Researcher: The target is a YmaF family protein from Desulfosporosinus, possibly just one domain of it: MRTGLTHVHSFSFVTSVNDQHSHTIAGQTSLGAAYGVSHVHCYKGTTSWNSGHVHYYSNITGPAIYLADGSHVHCHRGTTAMENNHSHSYCGTDYPSC

The starting design is an antibody Fv: VH: EVQLVESGGGLVQPGGSLRLSCAASEFDFSFRPMSWVRQAPGKGLEWVSVILGQFYTYYADSVKGRFTISRDNSKNTLYLQMNSLRAEDTGVYYCARGLQQDDGYWGQGTLVTVSS VL: DIQMTQSPSSLSASVGDRVTITCQASQDVYDGLNWYQQKPGKAPKLLIFDATDLHTGVPSRFSASGSGTDFTFTISSLQPEDIATYYCHQNAYETSTFGQGTRLEIK

Predicted complex (target, then binder):
């Protein structure tokens, strides 16, 4: 039975440093979408403002990673859209579903 | 209607390289996992690879280290870079949506022939 | 990679016969098992997903059962248009696998 299709995850993490600054990526994911017998989430938004701009991002998480207490998280990894002739990579984990 | 159109197939010598493309339309490409499946002449289907969003990729053991799946969401295009090609890589290569999400849309396939 | 073994590799049956094809996984794939139909020169068509669920527009004569490692696909009353090769497919993990296929012919 597939699970995780009726919840979202909040996320907040910092991008890589590029062009001598970084941004925060924060928000909530979509509801879960089936992936095999596991699930994933879509997410999109704009980063925090820094150095006069923001970056757009849009992606799909990795599959669920279950923690010892039975809750789960997803990994977020990718690259923001180009803005001001640069972009930022990111790699973070969202907050557990309670 | 969902359309998936593969291209880039052809004749290549063993040890050579080839890049396949799959143009996608009529759905939100950036939020769908995308897969490659191949079929040697007269043989069965063989799953090759999947890409999940911008980053997470998975490969069949037979192609790990030689093939790279990628996508360009701004162009609605899926790619398969095939290096160090072998005769056993010969076959029709299909682009597919939904193999991991079960909605069953496939392209028409493009033929790759690896021969001296 | 997980191995998927279909039985039989080929079979012939008459119109109206009940046809059964089996698929065995080398490890637990839970309900992550699909059935595809492929006619010559065409891309595969999804018939059944999540081990038992009919895809949209698939005739009710097609059915499937099983979970874990042992799965069964059935055509309750074979029709002439059902001539094809049938594949099981596991998608329970990050990688997926097709069975070797079963070629079905009409006597």
């Amino acid at each position: 039975m597939r699970t995780g299709l009726t919840h979202v995850h909040s996320f907040s993490f910092v991008t890589s440093v590029n062009d001598q600054h970084s941004h925060t990526i924060a928000g909530q994911t979509s509801l879960g979408a089936a992936y095999g017998v596991s699930h994933v989430h879509c997410y999109k938004g704009t980063t925090s403002w820094n150095s006069g701009h923001v970056h757009y991002y849009s992606n799909i998480t990795g599959p669920a990673i279950y923690l010892a207490d039975g809750s789960h998280v997803h990994c977020h990894r990718g690259t923001t859209a180009m803005e001001n002739n640069h972009s930022h990579s990111y790699c973070g984990t969202d907050y557990p579903s309670c | 209607e969902v359309q998936l159109v593969e291209s880039g197939g052809g004749l290549v010598q063993p040890g050579g390289s080839l890049r396949l493309s799959c143009a996608a339309s009529e759905f939100d490409f950036s939020f769908r996992p995308m897969s490659w499946v191949r079929q040697a002449p007269g043989k069965g289907l063989e799953w090759v690879s999947v890409i999940l969003g911008q980053f997470y990729t998975y490969y069949a053991d037979s192609v790990k280290g030689r093939f790279t799946i990628s996508r360009d969401n701004s162009k609605n295009t899926l790619y398969l870079q095939m290096n160090s090609l072998r005769a056993e890589d010969t076959g029709v290569y299909y682009c597919a949506r939904g193999l991991q999400q079960d909605d069953g849309y496939w392209g028409q396939g493009t033929l790759v022939t690896v021969s001296s | 990679d997980i191995q998927m073994t279909q039985s039989p590799s080929s079979l012939s049956a008459s119109v109206g016969d009940r046809v059964t094809i089996t698929c065995q996984a080398s490890q637990d794939v839970y309900d992550g098992l699909n059935w595809y139909q492929q006619k010559p020169g065409k891309a595969p068509k999804l018939l059944i997903f999540d081990a038992t669920d009919l895809h949209t527009g698939v005739p009710s004569r097609f059915s499937a059962s099983g979970s874990g490692t042992d799965f069964t696909f059935t055509i309750s009353s074979l029709q002439p248009e059902d001539i094809a090769t049938y594949y099981c497919h596991q998608n329970a993990y990050e990688t997926s696998t097709f069975g070797q296929g079963t070629r079905l012919e009409i006597k």

How does it sit?

Modeller: Numbering runs sequentially along each chain. Heavy Leu52 and Gln100 lie against target Tyr35, heavy Phe31 against target Cys42, and light Tyr30 against target Val37. Heavy Gln54 hydrogen-bonds to target Ser58, Asn59 and Thr79, while heavy Asp102 and light Asp50 form salt bridges with target Arg2. All structures and effects here come from comparing computed predictions, not from measurements.

Researcher: Tighter or looser binding after heavy Arg32 to Leu with heavy Gln54 to Asp?

Modeller: Looser, by prediction, with no reliable placement on the target. Arg32 only grazes target Ile60, but Gln54 bonds to the backbone of target Ser58 and Thr79. Aspartate is shorter and lacks the amide donor, which may matter, though the two changes are not separated.

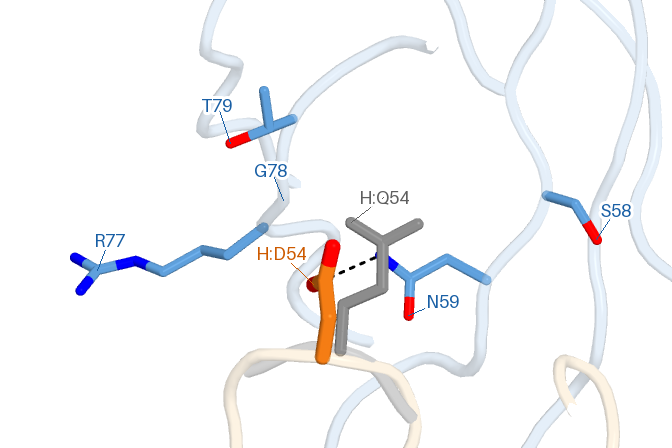
Heavy Gln54 to Asp near target Ser58, Asn59 and Thr79, with the old side chain gray, the new one orange and target residues blue. Dashes in these pictures mark polar contacts in a single prediction; only those that persist from model to model count as bonds in the text.

Researcher: Does heavy Pro33 to Phe impair binding?

Modeller: No, it improves predicted binding and becomes the reference. Proline hardly reaches target Tyr35 and Ile60, whereas phenylalanine rests against both and against Val40. Heavy Tyr58 also meets target Tyr35. Filling this hydrophobic patch apparently outweighs a lost hydrogen bond from heavy Gln101 to target Ala34.

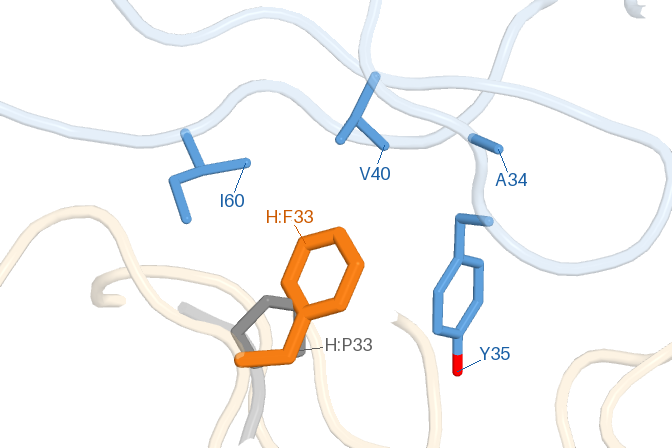
Heavy Pro33 to Phe near target Tyr35, Val40 and Ile60.

Researcher: Would heavy Phe31 to Met, heavy Tyr56 to Trp and light Asn91 to His make a stronger or weaker candidate?

Modeller: Neither; it is predicted to be equivalent, so the reference stays. Met31 keeps target Cys42 and Ser58, trading Lys44 for Tyr43. Trp56 extends from target Thr61 and Gly62 to Cys75, His76 and Arg77. Light residue 91 just brushes target Gly36 either way.

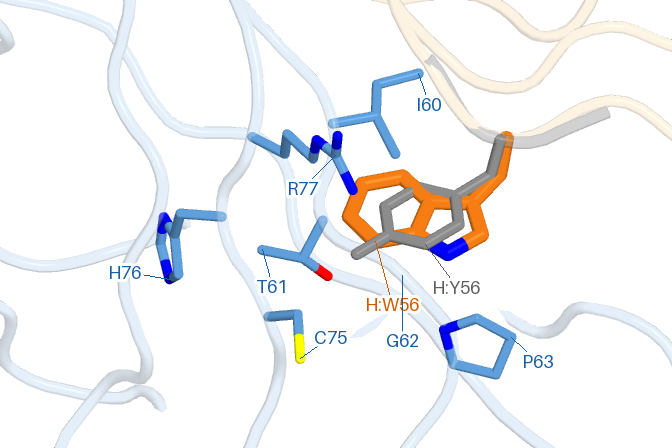
Heavy Tyr56 to Trp near target Thr61, Gly62, Cys75, His76 and Arg77.

Researcher: Tighter or looser after heavy Phe31 to Trp with light Ala92 to Lys?

Modeller: Much looser in the prediction, without a dependable pose. In the reference, Phe31 sits against target Cys42, Lys44 and Ser58, and Ala92 makes a backbone hydrogen bond with target Val37. Either bulkier replacement could crowd its site.

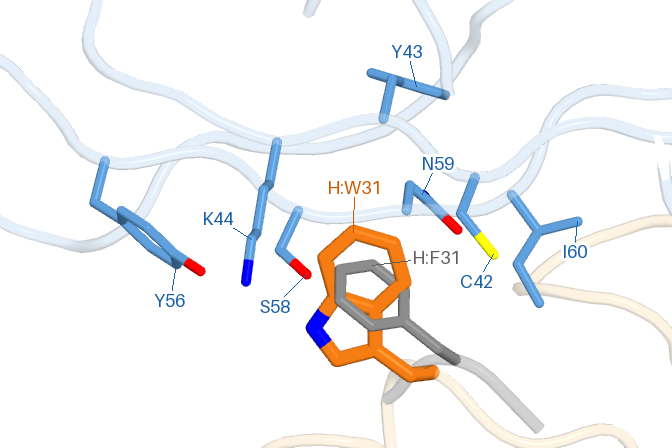
Heavy Phe31 to Trp near target Cys42, Lys44 and Ser58.

Researcher: Does heavy Arg32 to Ile with heavy Gly53 to Tyr impair binding?

Modeller: Yes, predicted binding is severely impaired, and the placement becomes uncertain. Both original residues skim target Ile60, and Gly53 also Asn59. A ring may not fit where glycine sits, but both variants replacing Arg32 lose their pose, so the arginine could matter too.

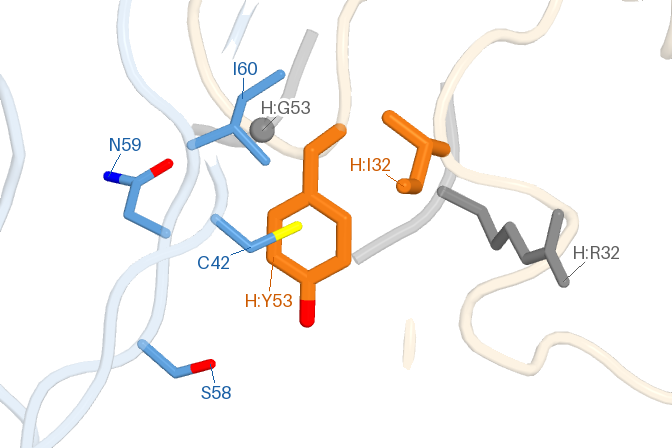
Heavy Gly53 to Tyr and Arg32 to Ile near target Ser58, Asn59 and Ile60.

Researcher: Stronger or weaker with heavy Phe31 to Met and light Gly32 to Tyr?

Modeller: Much stronger, the predictions suggest, and both changes enter the reference. Met31 keeps target Cys42 and Ser58 and exchanges Lys44 for Asn59. Light Gly32 has no lasting contact, whereas tyrosine lies against target Arg2, Gly36 and Val37, hydrogen-bonding to Arg2 and the Gly36 backbone. That suits a ring with a polar tip, although its share of the gain is not isolated.

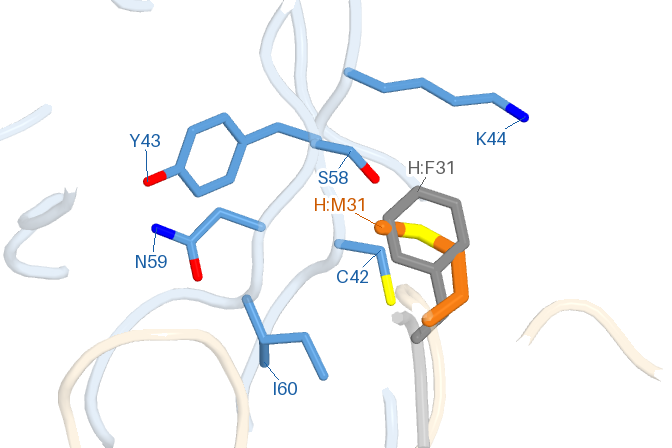
Heavy Phe31 to Met near target Cys42, Lys44, Ser58 and Asn59.

Researcher: Tighter or looser after heavy Gly98 to Asp?

Modeller: Neither, really, as modelled. Neither residue keeps contact with the target, so the added charge has no evident partner there. Light Tyr93 gains contact with target Val37, but the reference stands.

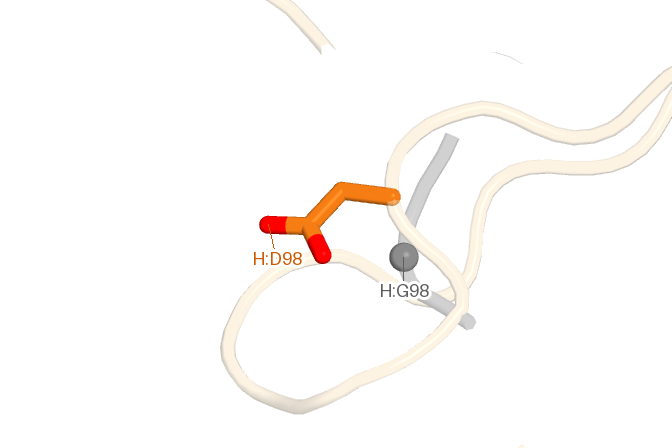
Heavy Gly98 to Asp, with no target residue close enough to draw.

Researcher: Does heavy Gln100 to Tyr with light Ala92 to Gly impair binding?

Modeller: No; predicted binding is left intact, and the reference is unchanged. Tyr100 leans on target Tyr35 as glutamine does. Gly92 preserves the hydrogen bond with target Val37, which uses only backbone atoms.

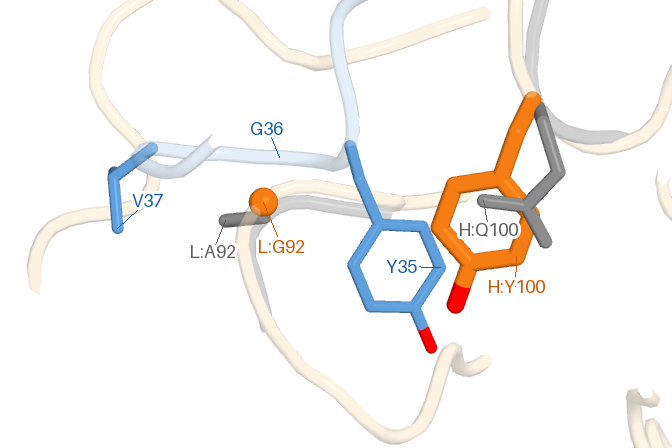
Heavy Gln100 to Tyr and light Ala92 to Gly near target Tyr35, Gly36 and Val37.

Researcher: Would heavy Tyr56 to Trp alone make a stronger or weaker candidate?

Modeller: Neither; the computed result is about equal, so it is not adopted here. The larger ring adds target Pro63, Cys75, His76 and Arg77 to Thr61 and Gly62. Touching more residues does not by itself bring a gain.

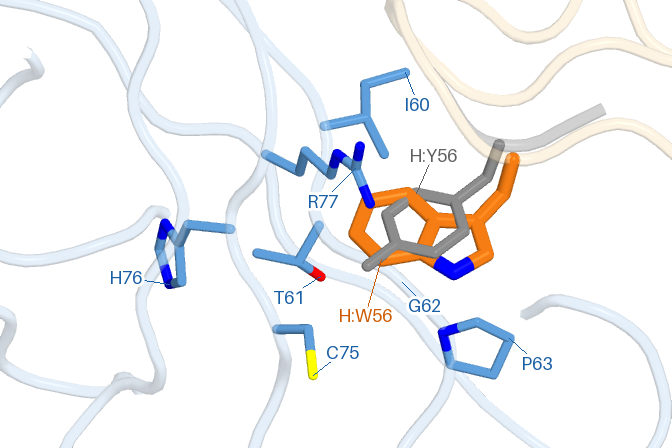
Heavy Tyr56 to Trp near target Thr61 to Pro63 and Cys75 to Arg77.

Researcher: Tighter or looser after heavy Leu52 to Gln?

Modeller: Far looser, by prediction. Glutamine still meets target Tyr35, but heavy Tyr58 loses that contact, and light Tyr32 loses its hydrogen bond to target Arg2. A polar amide probably suits the cluster around the target's ring less well than leucine.

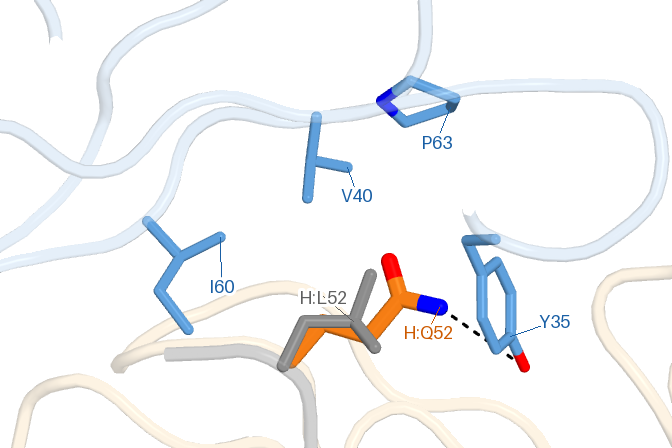
Heavy Leu52 to Gln near target Tyr35, Val40, Ile60 and Pro63.

Researcher: Does combining heavy Tyr56 to Trp, light Asp50 to Tyr and light Asn91 to His impair binding?

Modeller: No, predicted binding improves, and all three join the reference. Trp56 spreads as before, and His91 still only brushes target Gly36. Asp50 has no steady contact by this stage, whereas Tyr50 lies against target Arg2, though light Tyr32 gives up its hydrogen bond there. Since Trp56 alone is neutral, an aromatic ring beside the arginine is a plausible contributor, but no variant isolates it.

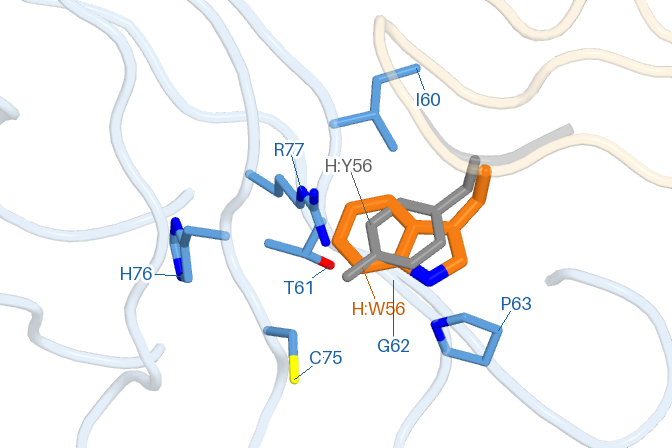
Heavy Tyr56 to Trp near target Thr61, Gly62, Pro63, Cys75, His76 and Arg77.

Researcher: Stronger or weaker with heavy Ser30 to Asp?

Modeller: Neither; it looks equivalent in the prediction, so serine stays. Both hydrogen-bond to target Ser58. Aspartate fits more closely against it, while heavy Met31 loses target Asn59.

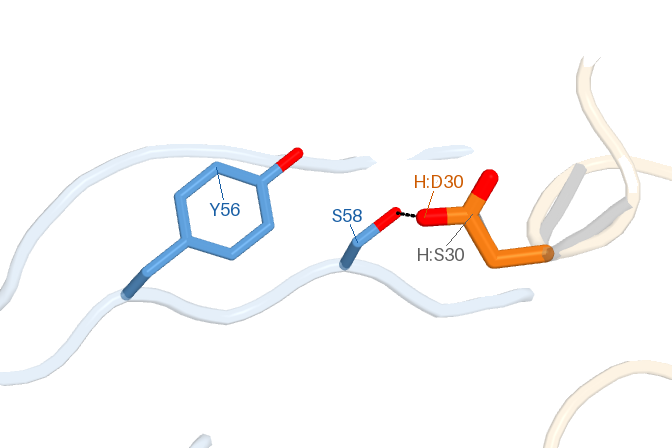
Heavy Ser30 to Asp near target Tyr56 and Ser58.

Researcher: Tighter or looser after heavy Met31 to Phe, Phe33 to Pro and Gln54 to Glu?

Modeller: Much looser, as computed. Phe31 retains target Cys42 and Ser58, but Pro33 keeps only Ile60, abandoning Tyr35 and Val40. Glu54 still bonds to target Asn59 and Thr79 but loses the Ser58 backbone. Undoing the earlier gain at heavy 33 probably accounts for part of the drop.

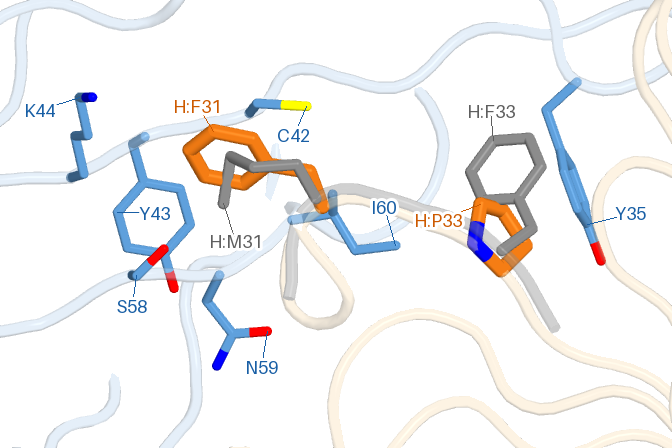
Heavy Met31 to Phe and Phe33 to Pro near target Tyr35, Cys42, Ser58 and Ile60.

Researcher: Does heavy Phe33 to Asp impair binding?

Modeller: Yes, badly, according to the prediction. Aspartate loses target Val40 and scarcely reaches Tyr35 or Ile60. Heavy Leu52 picks up target Val40 and Ile60, but light E94's backbone bond to target Tyr35 disappears. A short, charged side chain seems a poor match for this hydrophobic patch.

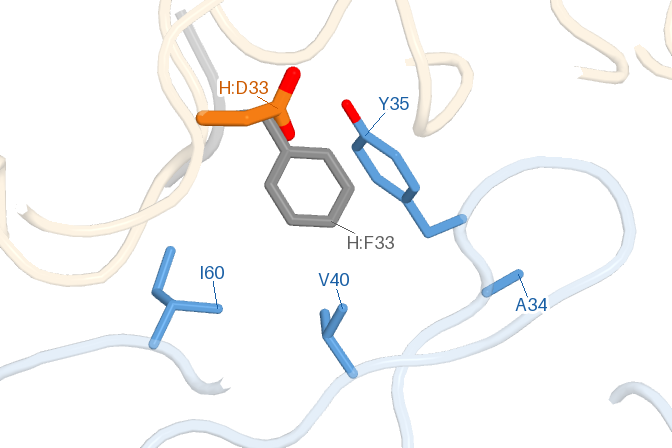
Heavy Phe33 to Asp near target Tyr35, Val40 and Ile60.

Researcher: Stronger or weaker with heavy Gln100 to Thr, light Tyr32 to Gly and light Tyr50 to Asp?

Modeller: Far weaker, the prediction suggests. Thr100 only grazes target Tyr35, and Gly32 surrenders target Gly36 and Val37. Asp50 forms a salt bridge with target Arg2, which apparently cannot offset the combined losses.

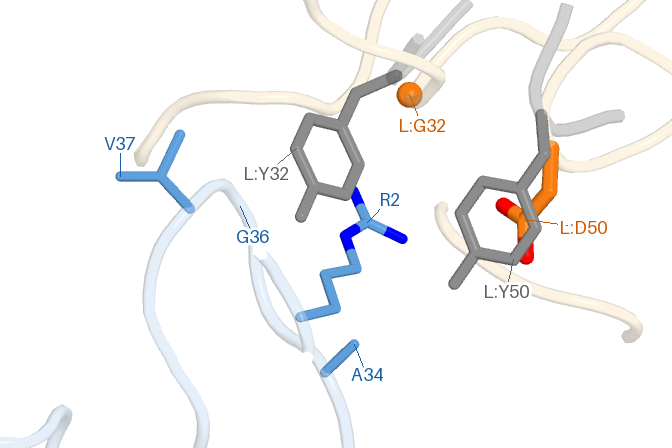
Light Tyr32 to Gly and Tyr50 to Asp near target Arg2, Gly36 and Val37.

Researcher: Which design is best overall?

Modeller: The one carrying heavy Met31, Phe33 and Trp56 with light Tyr32, Tyr50 and His91. It has a confidently modelled interface and is predicted to bind far better than the start.

Its sequence is: VH: EVQLVESGGGLVQPGGSLRLSCAASEFDFSMRFMSWVRQAPGKGLEWVSVILGQFWTYYADSVKGRFTISRDNSKNTLYLQMNSLRAEDTGVYYCARGLQQDDGYWGQGTLVTVSS VL: DIQMTQSPSSLSASVGDRVTITCQASQDVYDYLNWYQQKPGKAPKLLIFYATDLHTGVPSRFSASGSGTDFTFTISSLQPEDIATYYCHQHAYETSTFGQGTRLEIK

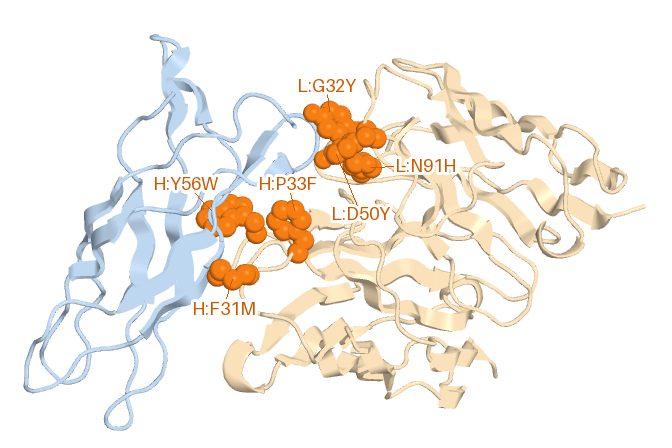
The final complex, with the target pale blue, the binder pale orange and side chains that differ from the start as orange spheres.

Researcher: What does this target want from a binder?

Modeller: The predictions favor hydrophobic cover around target Tyr35, Val40 and Ile60, with phenylalanine at heavy 33 and leucine at heavy 52. They disfavor aspartate or proline at the former and glutamine at the latter. With less certainty, because the changes come in groups, they favor tyrosines at light 32 and 50 against target Gly36, Val37 and Arg2, and glutamine at heavy 54 to bond with the target backbone.

Heavy 30 tolerates serine or aspartate, heavy 31 methionine or phenylalanine, heavy 56 tyrosine or tryptophan, and heavy 100 glutamine or tyrosine. Replacing heavy Arg32, or adding bulk at heavy 31, heavy 53 or light 92, is best avoided, since those paired changes leave no reliable predicted pose.